Target: UDP-3-O-[3-hydroxymyristoyl] N-acetylglucosamine deacetylase, from Pseudomonadota.

Target sequence: MGMIQRGINLMLHQRTLDKPISAAGVGLHTGQRVEMTLRPASEDIGIRFRRLDIDPVQEIQANAHNVTDTKLGTTITQNDASIMTVEHLLAAFSGLGIDNAYVDIHGPEVPIMDGSAASFILLVELAGIKEQKAPKKFLRIKKKSKSRGRR

Starting minibinder: DPEVEVEPYLILSPETGQPATVIYHIRFGDWPLAVLLPATAEMRAQAPDFAAELLAKVPGGAERLDEVRELIEELDEEVEEVIEEYRRR

All structures and binding outcomes below come from computational prediction, not from measurement.

## Variant 1: L36I, F50W

The starting design is the first baseline. Its Leu36, in the third strand, shares a backbone hydrogen bond with target Ala24 and packs against Met113, Ser119 and Leu123. Its Phe50, in the first helix, covers target Ala24, Gly25, Val26 and Arg33.

Predicted affinity falls. Trp50 keeps the phenylalanine's contacts, but Ile36 loses target Ser119 and Leu123, and binder Met43 leaves Val26. Isoleucine branches closer to the backbone and may reach less far, though the substitutions are not tested separately.

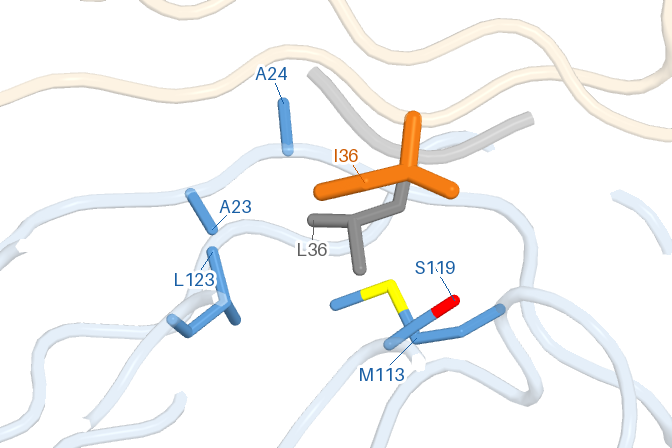
L36I near target Met113, Ser119 and Leu123, with the old side chain gray, the new one orange and target residues blue. In every panel, a dashed line is a polar contact in that particular model; the text counts only contacts that most of the models share.

## Variant 2: I23V, D30E, P32L

Binder Ile23, in the second strand, touches Ser119 and Leu122 on a target helix. Asp30 lies in a loop without lasting contact. Pro32, in the third strand, rests on target Lys19 and Ile21 and pairs its backbone with Ser22.

The modelled interaction gets stronger, and this becomes the baseline. Val23 retains only Leu122, Glu30 stays free, and Leu32 inherits the proline's contacts. Leucine may suit a strand better than proline, but the contacts do not reveal which substitution helps.

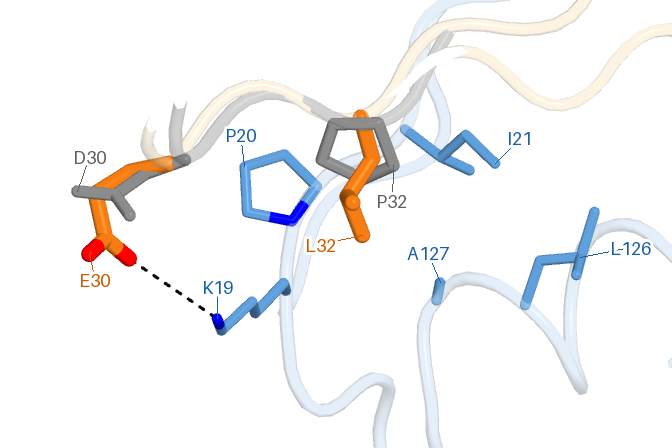
P32L and D30E, with target Lys19, Ile21 and Leu126.

## Variant 3: A20L, L32Q, P38A, F50N

Binder Ala20 and Pro38 only graze target Asp114 and Val26, respectively. Leu32 packs against target Lys19 and Ile21, and Phe50 covers Ala24 through Val26 and Arg33.

This variant is far less likely to bind, by the model, and no reliable placement emerges. Making both hydrophobic contact residues polar may be responsible, although there are no trustworthy contacts to confirm it.

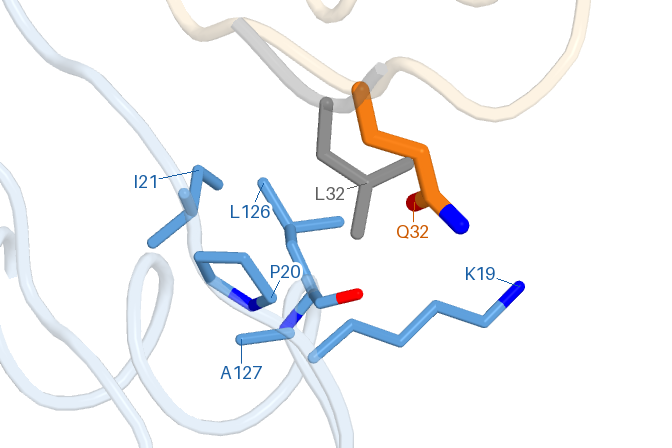
L32Q, laid onto the baseline's pose, near target Lys19, Ile21 and Leu126.

## Variant 4: L12D, L32N, L36E, L37A

Binder Leu12 and Leu37 brush target Asp114 and Val26, respectively. Leu32 sits on target Lys19 and Ile21, and Leu36 on Met113, Ser119 and Leu123.

The combination is predicted to impair binding. Asn32 hydrogen-bonds to the backbone of target Pro20 and Leu126 but gives up Lys19. Glu36 hydrogen-bonds to Ser119 but loses Leu123. Asp12 and Ala37 make no stable contact, and binder Phe50 loses Ala24. The new bonds probably cannot repay the cost of putting a carboxylate in a largely nonpolar site.

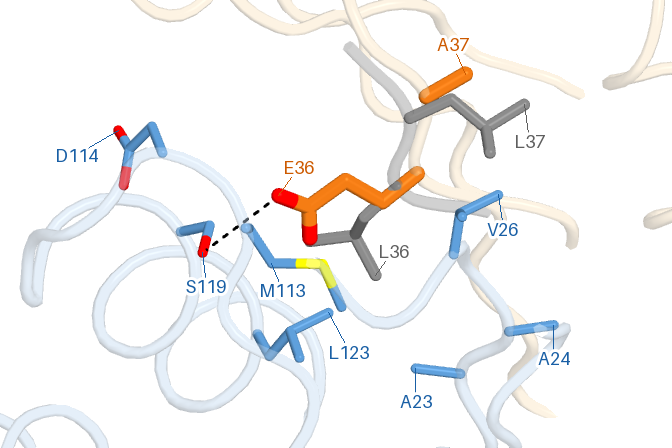
L36E and L37A, with target Val26, Met113, Ser119 and Leu123.

## Variant 5: L32F, L36Y, E53N, L54F

Binder Leu32 touches target Lys19 and Ile21, and Leu36 touches Met113, Ser119 and Leu123. In the first helix, Glu53 forms a salt bridge with target Arg33, while Leu54 lies across Ser22, Ala23, Ala24 and Glu35.

Predicted affinity drops sharply, and the model cannot settle on a bound arrangement. The aromatic rings may crowd the interface, and asparagine cannot form the salt bridge, but no single cause can be identified.

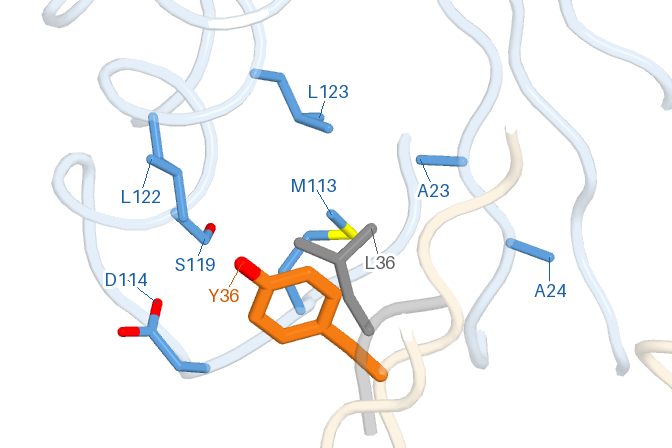
L36Y near target Met113, Ser119, Leu122 and Leu123.

## Variant 6: E30A, L32M

Binder Glu30 has no persistent target partner, and Leu32 packs against target Lys19 and Ile21.

The modelled interaction weakens. Met32 keeps the leucine's contacts and also reaches target Ala127, while Ala30 stays clear of the target. The contacts do not explain the loss. Methionine's flexibility or a change in the loop could contribute.

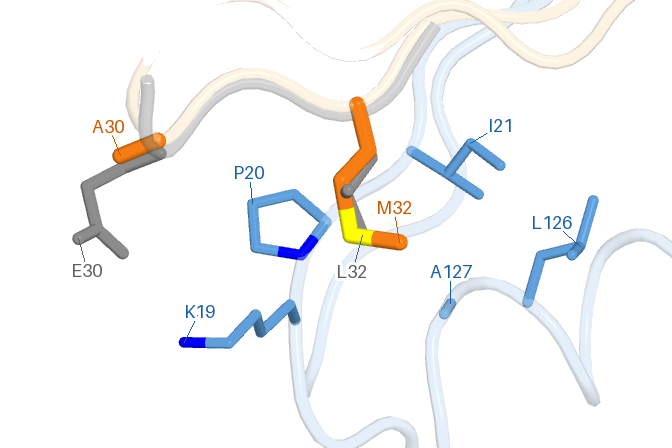
L32M and E30A, with target Lys19, Ile21 and Ala127.

## Variant 7: T21S, L33F, V35I, K57E

Binder Thr21, in the second strand, packs against target Met113. Leu33 skims target Ile21 and Ser22, and Val35 skims Ala24. Lys57, in the first helix, forms a salt bridge with target Glu35.

The model rates this variant much less likely to bind. Ser21 trades its packing for a hydrogen bond to the target's Asp114 backbone, Phe33 packs against Ser22, and Ile35 remains peripheral. Nearby packing shifts, with binder Leu36 losing Leu123. Glu57 now faces target Glu35, and replacing attraction with repulsion is a likely contributor.

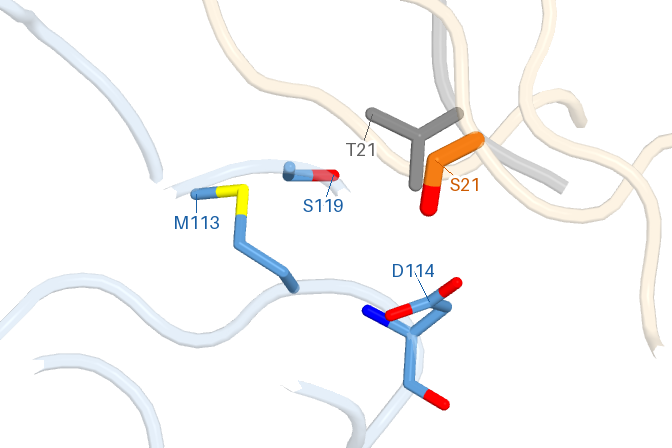
T21S beside target Met113, Asp114 and Ser119.

## Variant 8: E78R, E81A

Glu78 and Glu81 are in the binder's second helix, and neither has a lasting target contact.

Predicted affinity rises, so both substitutions enter the baseline. Neither new residue engages the target, leaving the gain unexplained by contacts. Reducing the negative charge on this very acidic helix may steady the binder's fold.

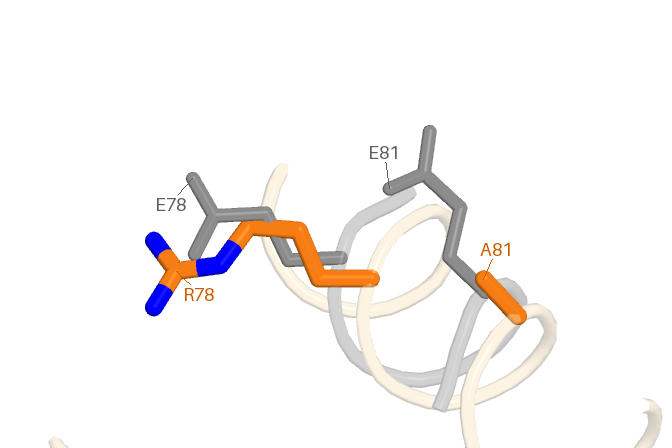
E78R and E81A, with no target residue close enough to be drawn.

## Variant 9: L36I, F50W

The pair from variant 1 returns on the current baseline. Binder Leu36 touches target Met113, Ser119 and Leu123, and Phe50 covers Ala24 through Val26 and Arg33.

Predicted affinity is essentially unchanged, and the baseline stays. Trp50 again preserves the ring's contacts. Ile36 loses target Ser119 but this time holds Leu123, which may explain the milder result. The same substitutions can fare differently on different backgrounds.

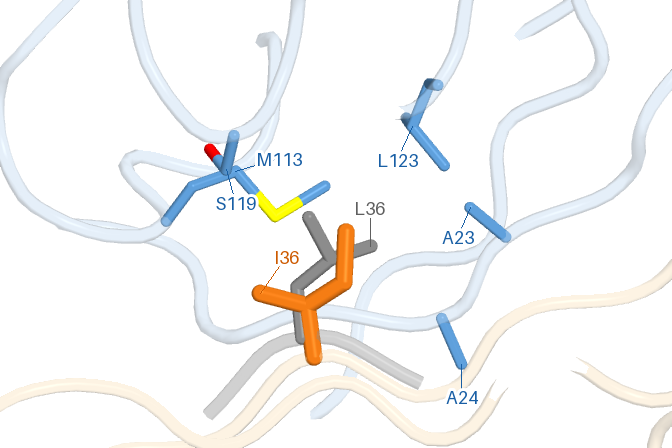
L36I with target Ala24, Met113, Ser119 and Leu123.

## Variant 10: L37F, L54I

Binder Leu37 lightly touches target Gly25, Val26 and Met113. Leu54 packs against target Ser22, Ala23, Ala24 and Glu35.

These substitutions are predicted to impair binding. Phe37 gains packing with target Val26, and binder Pro38 reaches Leu28. However, Ile54 loses target Ala24 and Glu35, and binder Phe50 loses its backbone hydrogen bond to Arg33. The first helix may sit less snugly against the target's strands.

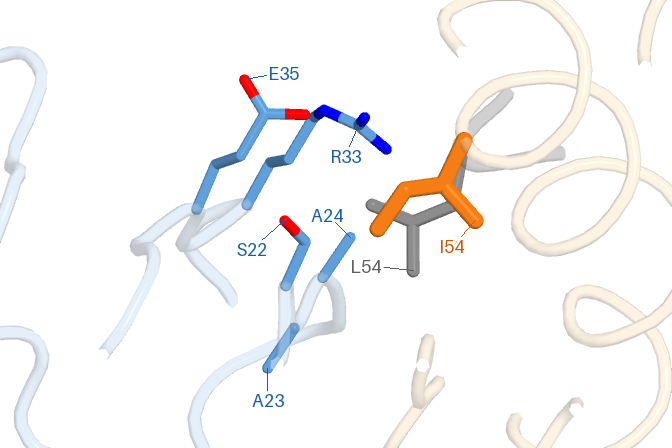
L54I near target Ser22, Ala23, Ala24 and Glu35.

## Variant 11: L32F, L37T, F50W, E53S

Binder Leu32 rests on target Lys19 and Ile21, while Leu37 grazes Gly25, Val26 and Met113. Phe50 packs over Ala24 through Val26, and both it and Glu53 engage target Arg33.

By the model, this variant is less likely to bind. Phe32 adds target Leu126 and Ala127, whereas Thr37 loses contact. Trp50 keeps its packing but lacks the backbone hydrogen bond to Arg33. Ser53 hydrogen-bonds to Arg33 and Glu35 in place of the salt bridge. A looser hold on Arg33 may outweigh the added packing.

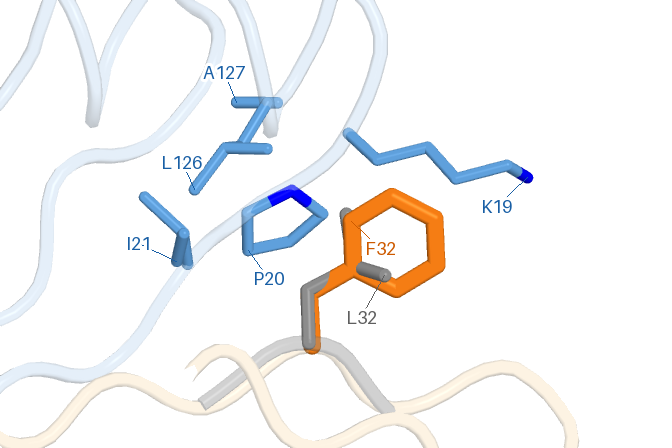
L32F among target Lys19, Ile21, Leu126 and Ala127.

## Variant 12: L32H, A34Y, E53I

Binder Leu32 and Ala34 pair through their backbones with the target strand at Ser22 and Ala24, and Ala34 packs against Ala23. Glu53 forms the salt bridge to target Arg33.

The modelled interaction gets weaker, and the binder moves to the target's N-terminal segment. His32 pairs with target Gln5, Tyr34 pairs with Met3 and hydrogen-bonds to the Gly7 backbone, and Ile53 just reaches Met1. Tyrosine may be too bulky for the original strand pairing.

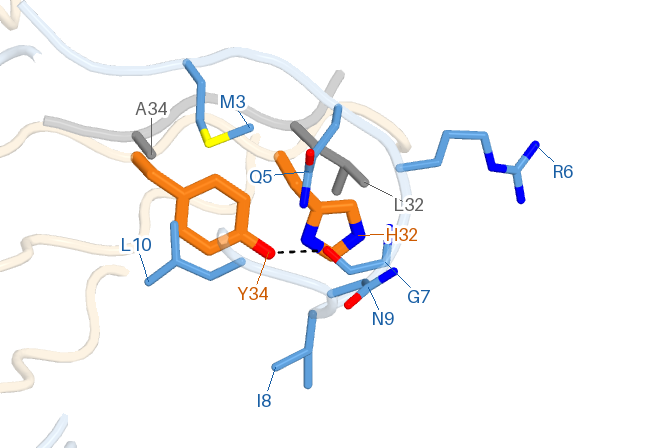
A34Y and L32H, with the old binder laid onto the new pose, near target Met3, Gln5 and Gly7.

## Variant 13: L33I, A34K

Binder Leu33 makes only glancing contact with target Ile21 and Ser22. Ala34 packs against target Ala23 and shares backbone hydrogen bonds with Ser22 and Ala24.

Predicted affinity falls steeply, and the binder again relocates. Ile33 packs against target Ile4, while Lys34 engages Met3 and Asn9. Both variants that enlarge position 34 leave the original site, suggesting there is little room there, although neither changes it alone.

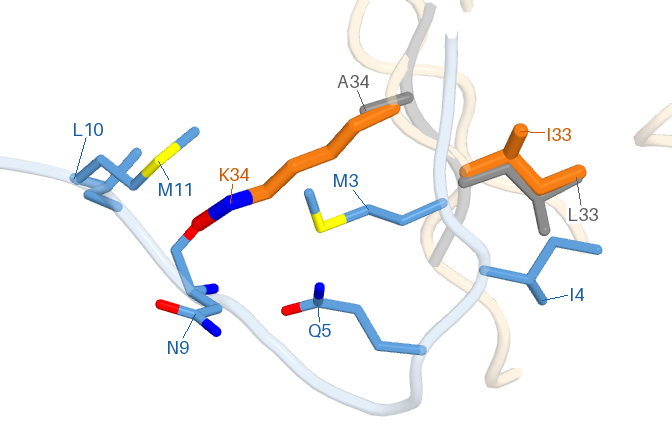
A34K and L33I, with the old binder laid onto the new pose, near target Met3, Ile4 and Asn9.

## Variant 14: H25D, L32A, L33V, E53D

Binder His25, in the second strand, packs against target Leu126. Leu32 touches target Lys19 and Ile21, Leu33 brushes Ile21 and Ser22, and Glu53 pairs with Arg33.

The set is predicted to impair binding severely. Asp25 still meets target Leu126, Val33 stays marginal, Ala32 loses Lys19, and Asp53 scarcely reaches Arg33. Aspartate seems too short for the salt bridge and poorly suited to a leucine neighbour. New contacts from binder Ile11 and Arg27 apparently do not compensate.

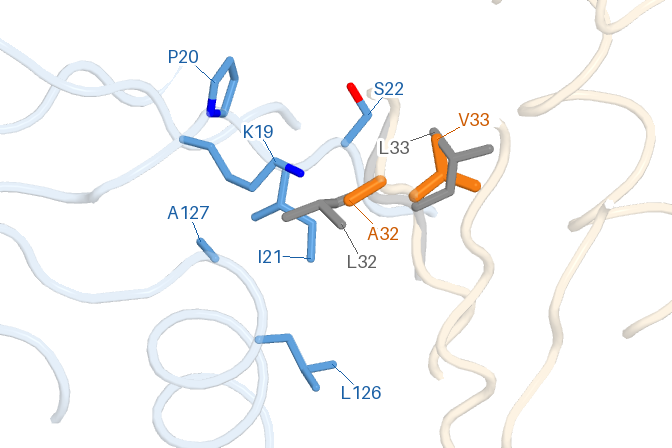
L32A and L33V, with target Lys19, Ile21 and Ser22.

## Variant 15: L32R, P38Q, F50I

Binder Leu32 packs against target Lys19 and Ile21, Pro38 against Val26, and Phe50 against Ala24 through Val26 and Arg33.

The modelled interaction stays about as strong, so the baseline is kept. Arg32 retains target Ile21 and the backbone pairing, while Gln38 only skims Leu28 and Met113. Ile50 packs against just Ala24 and Arg33, but binder Leu37 now covers Gly25 and Val26, perhaps making up for the missing ring.

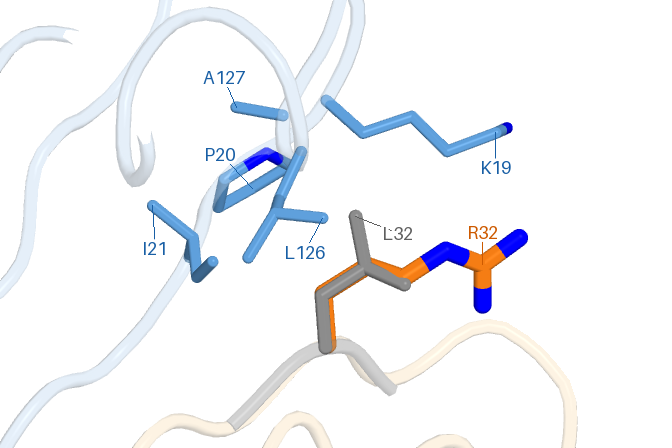
L32R near target Lys19, Ile21 and Leu126.

## Variant 16: E7K, F50W, I72V, V82E

Binder Glu7, in the first strand, and Ile72 and Val82, in the second helix, have no stable target contacts. Phe50 covers target Ala24 through Val26 and Arg33, with a backbone hydrogen bond to Arg33.

This variant is more likely to bind, by the model, and becomes the baseline. Trp50 keeps those interactions, and the other new residues stay off the target. The larger ring may cover the patch better, but earlier variants containing it bring no gain, so the distant substitutions may matter as much.

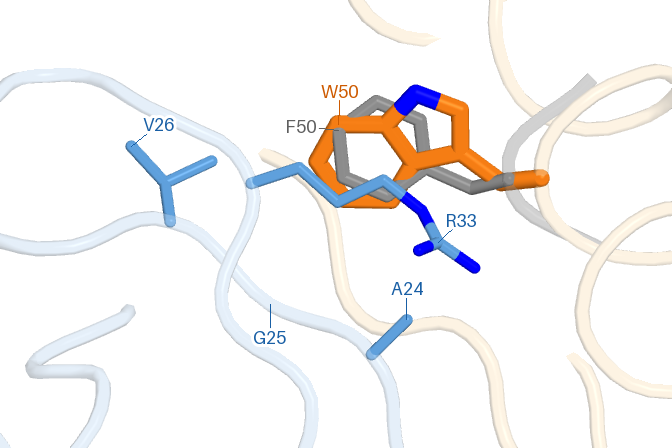
F50W against target Ala24, Gly25, Val26 and Arg33.

## What the predictions favor

Variant 16 is the best design overall, carrying the substitutions of variants 2, 8 and 16. Its predicted affinity is far above the starting design's, and its interface is modelled with confidence.

Final sequence: DPEVEVKPYLILSPETGQPATVVYHIRFGEWLLAVLLPATAEMRAQAPDWAAELLAKVPGGAERLDEVRELVEELDERVEAEIEEYRRR

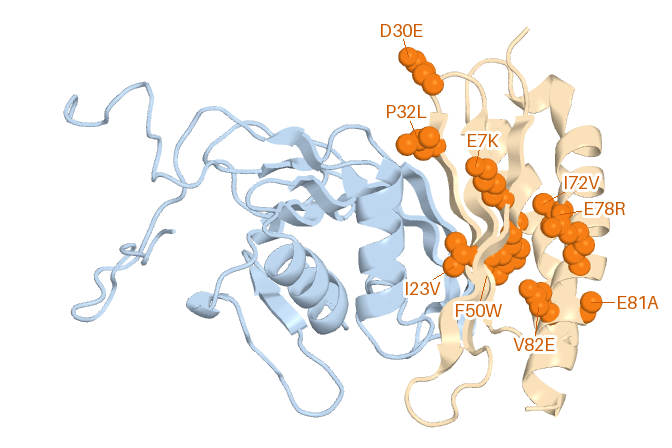
The final complex, with the target pale blue, the binder pale orange and side chains that differ from the start as orange spheres.

The predictions favor a binder strand whose positions 32, 34 and 36 pair with the target backbone at Ser22 and Ala24. Position 34 does best as a small alanine. Leucine suits position 36, facing target Met113, Ser119 and Leu123. It also suits position 32, against Lys19 and Ile21, though arginine is tolerated there in one combination. Binder Tyr9, Ile11, Val23 and His25 cover the target helix from Ala118 to Leu126.

The binder's first helix does well with a large hydrophobic residue at position 50, over target Ala24 through Val26, and leucine at 54. Glu53 and Lys57 supply the opposite charges for target Arg33 and Glu35. Changes away from the interface can also improve predicted binding.

Since every variant combines substitutions, individual preferences remain inferences. The predictions argue against enlarging position 34, placing charged or aromatic residues at 36, and breaking either salt bridge. Extra contacts at position 32 are no guarantee of a better design.